# Working through a minibinder interface with a JAB domain protein

The starting design is a 94-residue minibinder with three helices, set against a JAB domain-containing protein from Bacillales.

Target sequence: MVQEVEARYVIRCPEDAAKTAARFIGDDDREVFFVMCLNTKNEVVAVHRCHVGALNMSVVHPREVFKVAILNNAASIIVAHQYPSGNVTPSREDVEITQRLAETGKIIGIEVLDHVIINYKAEYTSLRERGVFLE

Starting binder: DELSASERAEREANKEELKELFRELMKNRRKMRRRFRRNGKNERIFTALLAQALAALFAVIDAEDDGDYISNEEIKEALAIVREALEIIERALQ

Predicted starting complex, target first:
């Protein structure tokens, strides 16, 4: 579901991304993958929940991520992932989807600025800071 | 699964051209939305062109990512869709 954003949320660092994503998660205790669409001023203009549901190994597909980004006229995106445990340690699959999204973003022309693993307390791990986006 | 080296080379070149054409289409996205925002009919036409081009691109990307076979003919069909969308948009921006 795509949610237009009325409030101004400017993303300048991974902590900003984590705090903003946490606001859209609220008290949701399910595994959720978010796409935050940014304009050229790094303001969040839309948020999309790519997967909401039962605890399982659902694969996020780049097609759905970038469809949302294109239709919302995003200049760039940040993706965020919550685990029900509240654990912010990235899995191997988190690394793999991040690299796949980064490569697809180069093809599409919409940069993926970061992938943050977050919880409702806005604790986070930035995969860009972990070096996942190298080259 | 037994493709000639020549056919494999043609497929890869066509895939790369498809990606390059789509990036050209995307360079014009913001200009097109700005130009047509006061004309709902034209905005719907532009949105439909982007949706068709996106579907064509992902038919190829999804096959590549999933390891599924996609023929040179299917890639050329995707190229034609993206190329036509780009031509329409470039004419509209002149």
């Amino acid at each position: 579901m795509v949610q237009e954003v009325e409030a101004r949320y400017v993303i300048r660092c991974p902590e900003d991304a984590a705090k903003t994503a946490a606001r859209f998660i609220g008290d949701d205790d399910r595994e959720v993958f978010f796409v935050m669409c940014l304009n050229t001023k790094n303001e969040v203009v839309a948020v999309h929940r790519c997967h909401v549901g039962a605890l399982n190994m659902s694969v996020v597909h780049p097609r759905e991520v970038f469809k949302v980004a294109i239709l919302n006229n995003a200049a760039s995106i940040i993706v965020a992932h919550q685990y029900p445990s509240g654990n912010v340690t990235p899995s191997r699959e988190d690394v793999e989807i991040t690299q796949r999204l980064a490569e697809t973003g180069k093809i599409i022309g919409i940069e993926v600025l970061d992938h943050v693993i977050i919880n409702y307390k806005a604790e986070y791990t930035s995969l860009r800071e972990r070096g996942v986006f190298l080259e | 699964d037994e493709l000639s080296a020549s056919e494999r080379a043609e497929r890869e070149a066509n895939k790369e051209e498809l990606k390059e054409l789509f990036r050209e289409l995307m360079k014009n996205r913001r200009k097109m939305r700005r130009r047509f925002r006061r004309n709902g009919k034209n905005e719907r036409i532009f949105t439909a062109l982007l949706a068709q081009a996106l579907a064509a691109l992902f038919a190829v990307i999804d096959a590549e990512d999933d390891g599924d076979y996609i023929s040179n003919e299917e890639i050329k069909e995707a190229l034609a869709i993206v190329r036509e969308a780009l031509e329409i948009i470039e004419r509209a921006l002149q």

The first two helices make the contacts. Binder residues F22, M26, L50, L54, F58 and I61 cover a largely hydrophobic target patch that includes I70, I107, I108 and I110. On one side, the binder's R29 and R33 reach the target loop around N73. On the other, its D62 and D65 form salt bridges with the target's R63 and R100, respectively.

All structures and effects here come from a prediction model, not from measurement, and real binding may differ. Each variant carries one or more replacements in the binder and is compared with the template, the best design up to that point.

## 1. L57Y/D66E

On the binder's second helix, L57 grazes target I108, while D66 has no consistent partner. What happens when both side chains grow?

Result: The variant is predicted to bind more weakly. Y57 only brushes target I107, E66 only brushes target H61, and binder M26 loses its packing against target I110. The extra bulk seems to buy little, though the pair cannot tell us which replacement is responsible.

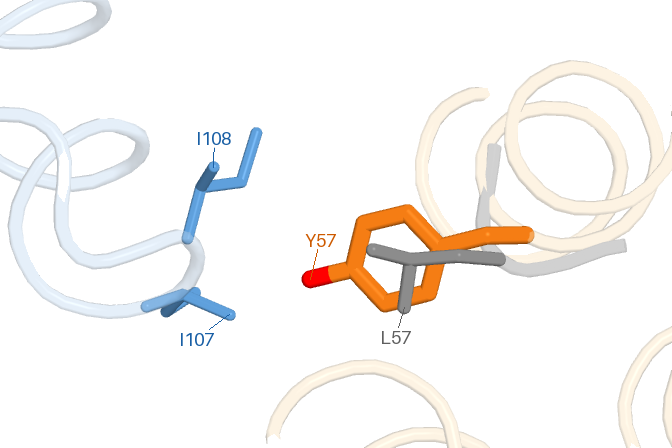
L57Y near target I107 and I108, with the old side chain in gray, the new one in orange and target residues in blue. Only one of the repeated predictions is pictured each time, with dashes for its possible hydrogen bonds; the text goes by what most predictions agree on, which may be fewer bonds.

## 2. L57Y

The template is still the starting design, with L57 at the fringe of target I108. How does tyrosine fare on its own?

Result: The predicted effect is strongly negative, and the model cannot place the binder with confidence. A large, rigid ring may be hard to accommodate here. Why the variant that also carries D66E suffers less is unclear.

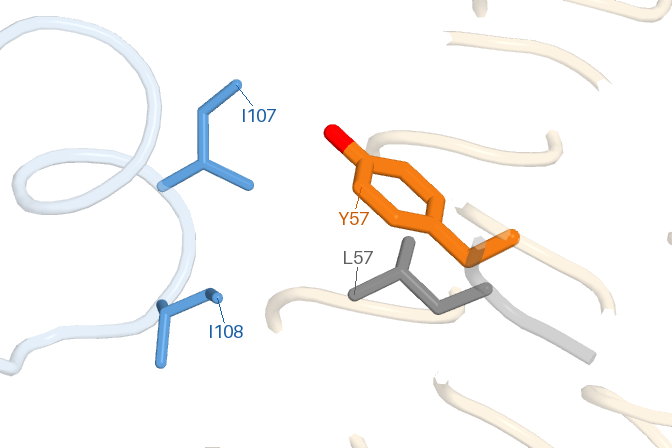
L57Y beside target I107 and I108.

## 3. R23W

R23, on the binder's first helix, lies against target I107. Can tryptophan do that job?

Result: R23W is heavily disfavored by the calculation, with no reliable bound arrangement to inspect. Arginine offers a flexible hydrocarbon stem and a charged, hydrogen-bonding tip. A stiff, neutral ring is probably a poor substitute for that combination.

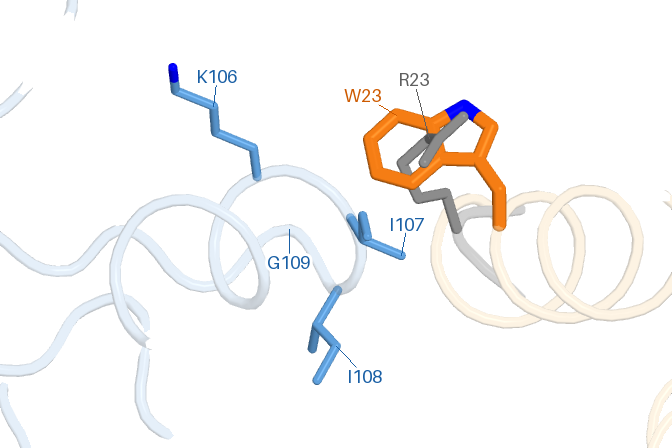
R23W with target K106, I107, I108 and G109.

## 4. M26R

One turn along the same helix, M26 contacts target I70 and I110. What does a long, charged side chain do here?

Result: This replacement is expected to reduce affinity sharply, and the binder's placement becomes uncertain. The likely problem is burying a charge among isoleucines, which cannot make up for the water it must shed.

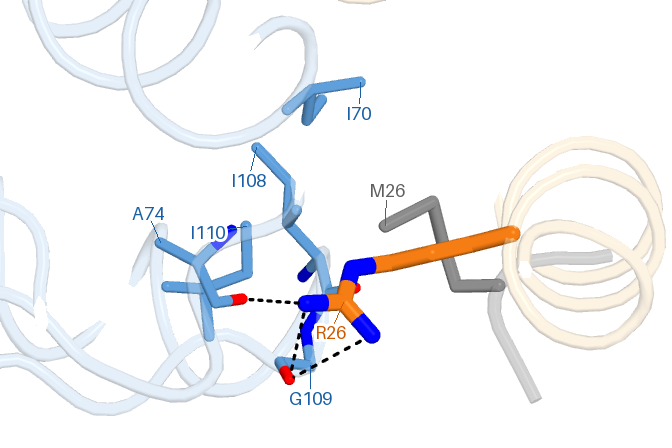
M26R among target I70, A74, I108, G109 and I110.

## 5. R23K/F58G

Binder R23 rests on target I107, and F58, on the second helix, sits against target P62, R63, T104 and I108. How do lysine and glycine compare?

Result: Predicted binding is much weaker, and no trustworthy docking emerges. Glycine removes a well-packed side chain and tends to destabilize helices, so it is a plausible culprit. Lysine may contribute too, since neither replacement is tested alone.

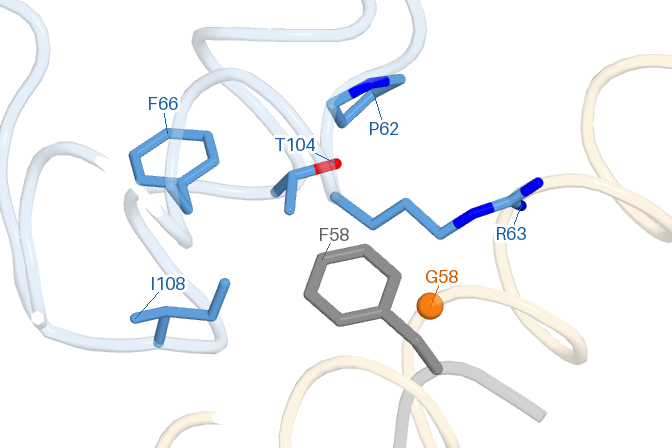
F58G facing target P62, R63, F66, T104 and I108.

## 6. D66E

Binder D66 makes no lasting contact with the target. Does lengthening it by one carbon matter?

Result: Predicted affinity is essentially unchanged. E66 finds no steady partner either, although binder R23 gains a hydrogen bond to the backbone of target I107. This points to tyrosine as the liability in the first variant. The starting design remains the template.

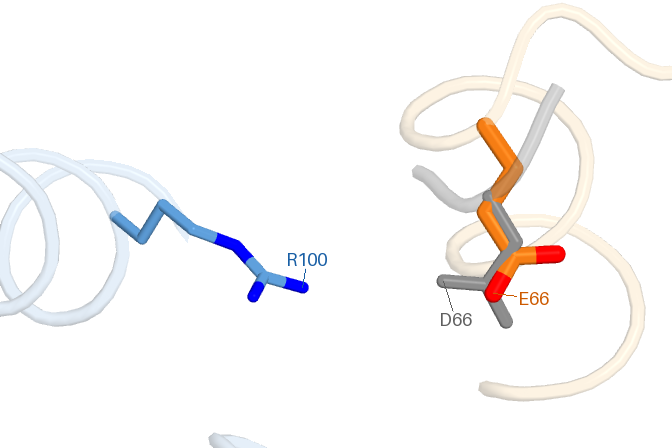
D66E near target R100.

## 7. A51L

A51 lies on the binder's second helix, without any regular target contact. What follows from putting leucine there?

Result: The variant is predicted to bind much more tightly. L51 nestles against target K67, I70 and L71, while binder R23 loosens its packing on target I107. Leucine apparently covers nonpolar surface that alanine is too short to reach, including the hydrocarbon stem of the lysine. A51L joins the template.

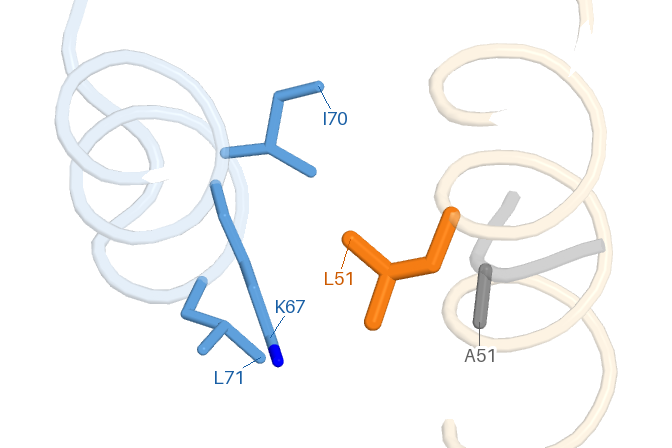
A51L with target K67, I70 and L71.

## 8. M26L

In the new template, binder M26 touches target I70, I108 and I110. Can leucine stand in for it?

Result: The calculation has no real preference. L26 keeps target I108 and I110 but not I70, and small gains and losses appear elsewhere. Together with M26R, this suggests that hydrophobic character matters more here than exact shape. The template keeps methionine.

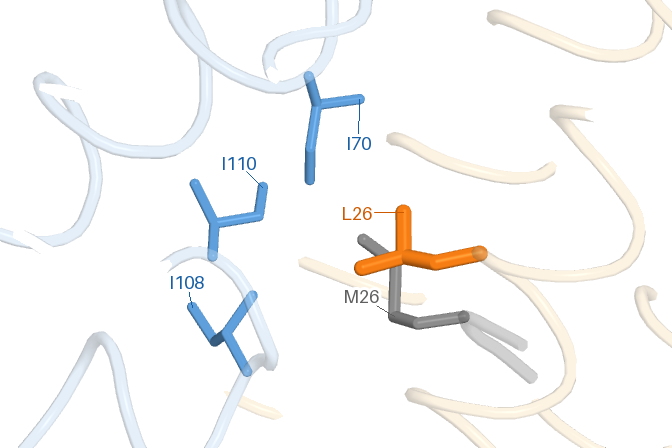
M26L against target I70, I108 and I110.

## 9. L54I/D66V

On the binder's second helix, L54 contacts target K67, I70 and I108, while D66 remains unpaired. What is the effect of isoleucine and valine?

Result: The predicted effect is negative. I54 retains only target I70, V66 makes no steady contact, and binder R33 loses its hydrogen bond to target N73. Both new side chains branch close to the backbone, which generally suits helices less well than leucine's shape does. The reduced reach at 54 is a likely cause, but it is not isolated.

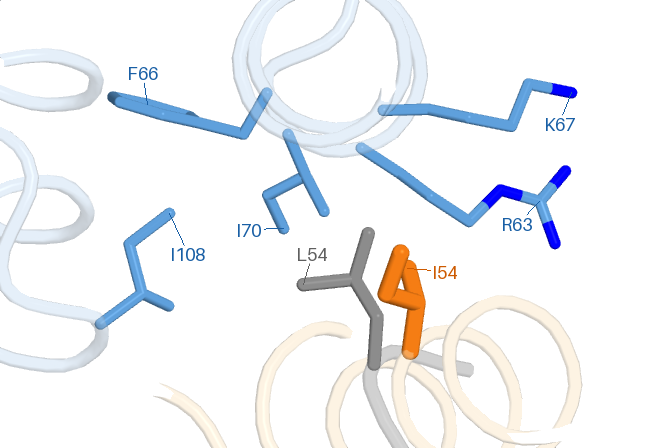
L54I with target R63, F66, K67, I70 and I108.

## 10. R23E

Binder R23 now only skims target K106 and I107. What happens when its charge is reversed?

Result: R23E is expected to reduce affinity greatly. E23 hardly reaches target I107, and the hydrogen bond from binder R33 to target N73 disappears. Such light contacts do not explain so large an effect. Arginine may help in other ways, perhaps by capping the nearby target helix through its backbone carbonyls, which neither glutamate nor tryptophan would do as well.

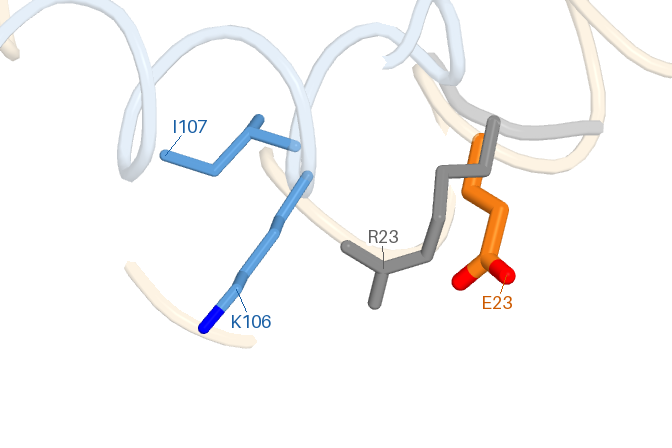
R23E beside target K106 and I107.

## 11. F58M/D65M

Binder F58 presses against target H61, P62, R63, T104 and I108, and D65 forms a salt bridge with target R100. How does methionine perform at both positions?

Result: The pair is favored by the calculation. M58 keeps target P62, R63 and T104, while M65 lies along target R100 and E103. Binder D62 and D66 now both pair with R100, and binder L54 gains target F66, although some contacts go, including D62's hydrogen bond to target H61.

Flexible side chains may let the helix settle differently while neighboring acids take over the salt bridge. Neither replacement can claim the credit alone, and both enter the template.

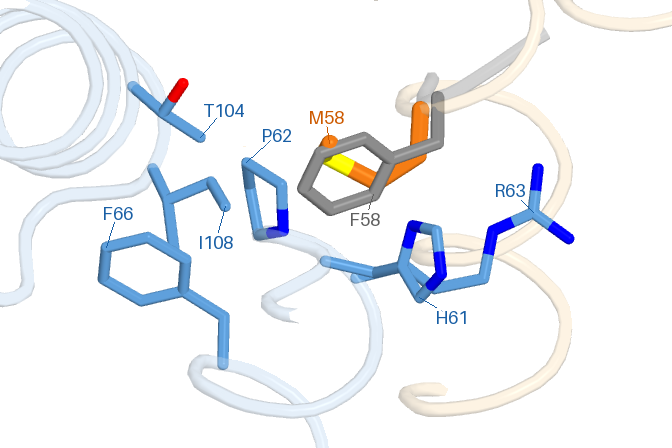
F58M with target H61, P62, R63, F66, T104 and I108.

## 12. L57V/M65Y

Binder L57 lightly touches target I107 and I108, and M65 rests on target R100 and E103. What comes of shrinking the first and making the second aromatic?

Result: This combination is expected to enhance affinity. V57 has no steady target contact, Y65 packs against target R100, and binder L54 loses target I108. The contacts offer no obvious explanation. Tyrosine can lie favorably against arginine, and valine may relieve crowding, which would fit the trouble with L57Y. Both replacements are carried forward.

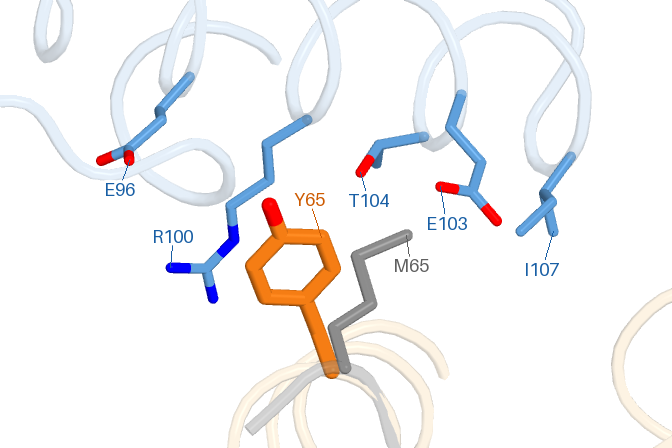
M65Y near target E96, R100, E103, T104 and I107.

## 13. I61L

I61, on the binder's second helix, leans on target I107. Does the position of its branch matter?

Result: Predicted binding stays about level. L61 makes the same contact, though binder D66 loses its salt bridge with target R100. Either isomer seems able to cover this spot, and the template retains isoleucine.

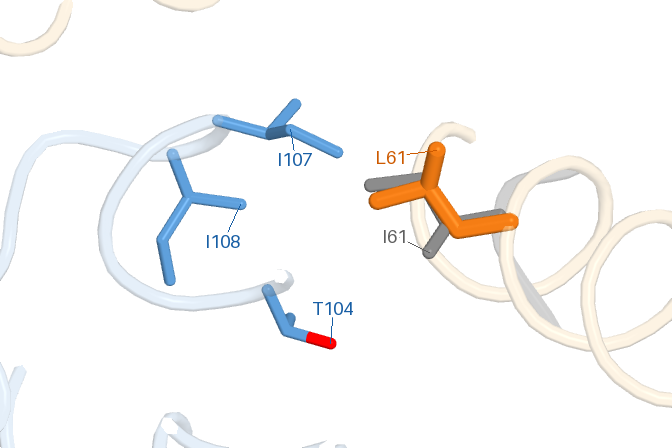
I61L beside target T104, I107 and I108.

## 14. V57L/Y65A

Binder V57 stands clear of the target, while Y65 contacts target R100. What if leucine returns and the ring is removed?

Result: The variant is predicted to bind more weakly. L57 packs on target I107 and A65 still touches target R100, but binder R23 loses its hydrogen bond to the I107 backbone. Either crowding at 57 or the missing ring could be responsible. A new contact does not guarantee a better prediction.

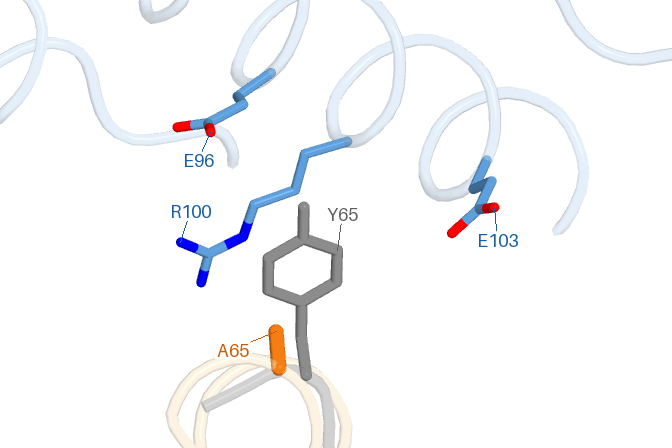
Y65A with target E96, R100 and E103.

## 15. R29K/R33K

On the binder's first helix, R29 donates a hydrogen bond to the backbone of target A74, and R33 both packs against and hydrogen-bonds to target N73. Is lysine equivalent?

Result: The calculation disfavors the pair. K29 bonds to N73 instead of A74, and K33 touches N73 without a hydrogen bond. Because charge is preserved, the loss probably reflects arginine's longer reach and broader hydrogen-bonding tip, at one position or both.

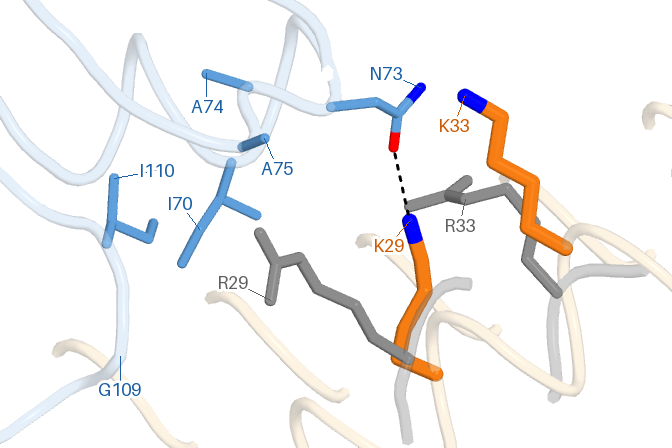
R29K/R33K near target I70, N73, A74, A75, G109 and I110.

## 16. Y65A/V82I

Binder Y65 lies against target R100, and V82, on the third helix, has no stable target contact. How do alanine and isoleucine fare together?

Result: The predicted effect is neutral, so the template stands. A65 still touches target R100, and I82 stays out of the interface. Unless V82I is compensating, the ring at 65 is dispensable. That makes position 57 the likelier source of the changes in variants 12 and 14.

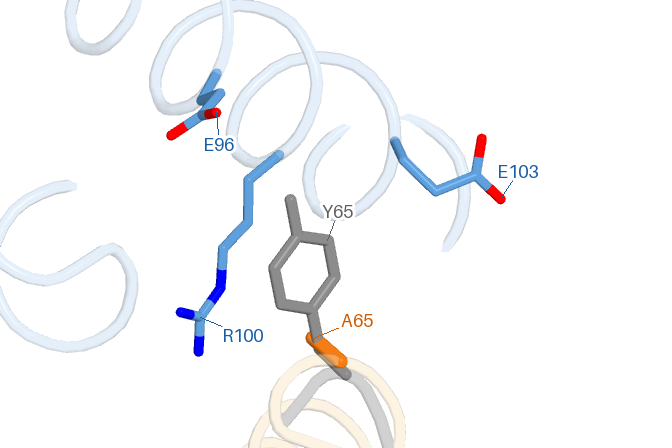
Y65A facing target E96, R100 and E103.

## The final design

The best design overall is variant 12, which differs from the start by A51L/L57V/F58M/D65Y. It is predicted to bind much more tightly than the starting design, with a confidently modelled interface.

Final binder: DELSASERAEREANKEELKELFRELMKNRRKMRRRFRRNGKNERIFTALLLQALAAVMAVIDAEYDGDYISNEEIKEALAIVREALEIIERALQ

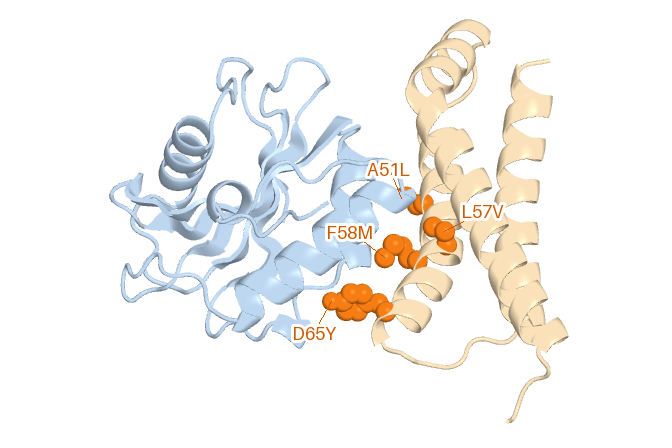
The final complex, with the target in pale blue, the binder in pale orange and side chains that differ from the start as orange spheres.

## What this target wants

The predictions favor broad nonpolar coverage of the target's F66, K67, I70, L71, I107, I108 and I110. Leucine at binder position 51 gives the clearest gain, alongside F22, L50 and L54. Methionine or leucine suits 26, and isoleucine or leucine suits 61. Methionine at 58, introduced together with a replacement at 65, fits against target P62, R63 and T104.

Around this core, the calculations favor binder arginines at 23, 29 and 33, facing the target's I107 backbone and N73–A74 loop. In the final model, binder D62 pairs with target R63 and R100, and binder D66 also pairs with R100. Position 65 appears tolerant, while a small side chain such as valine seems best at 57.

The predictions argue against arginine at binder position 26, tyrosine at 57, and tryptophan or glutamate at 23. They also disfavor R23K/F58G, L54I/D66V and R29K/R33K, although the blame within each pair remains unresolved.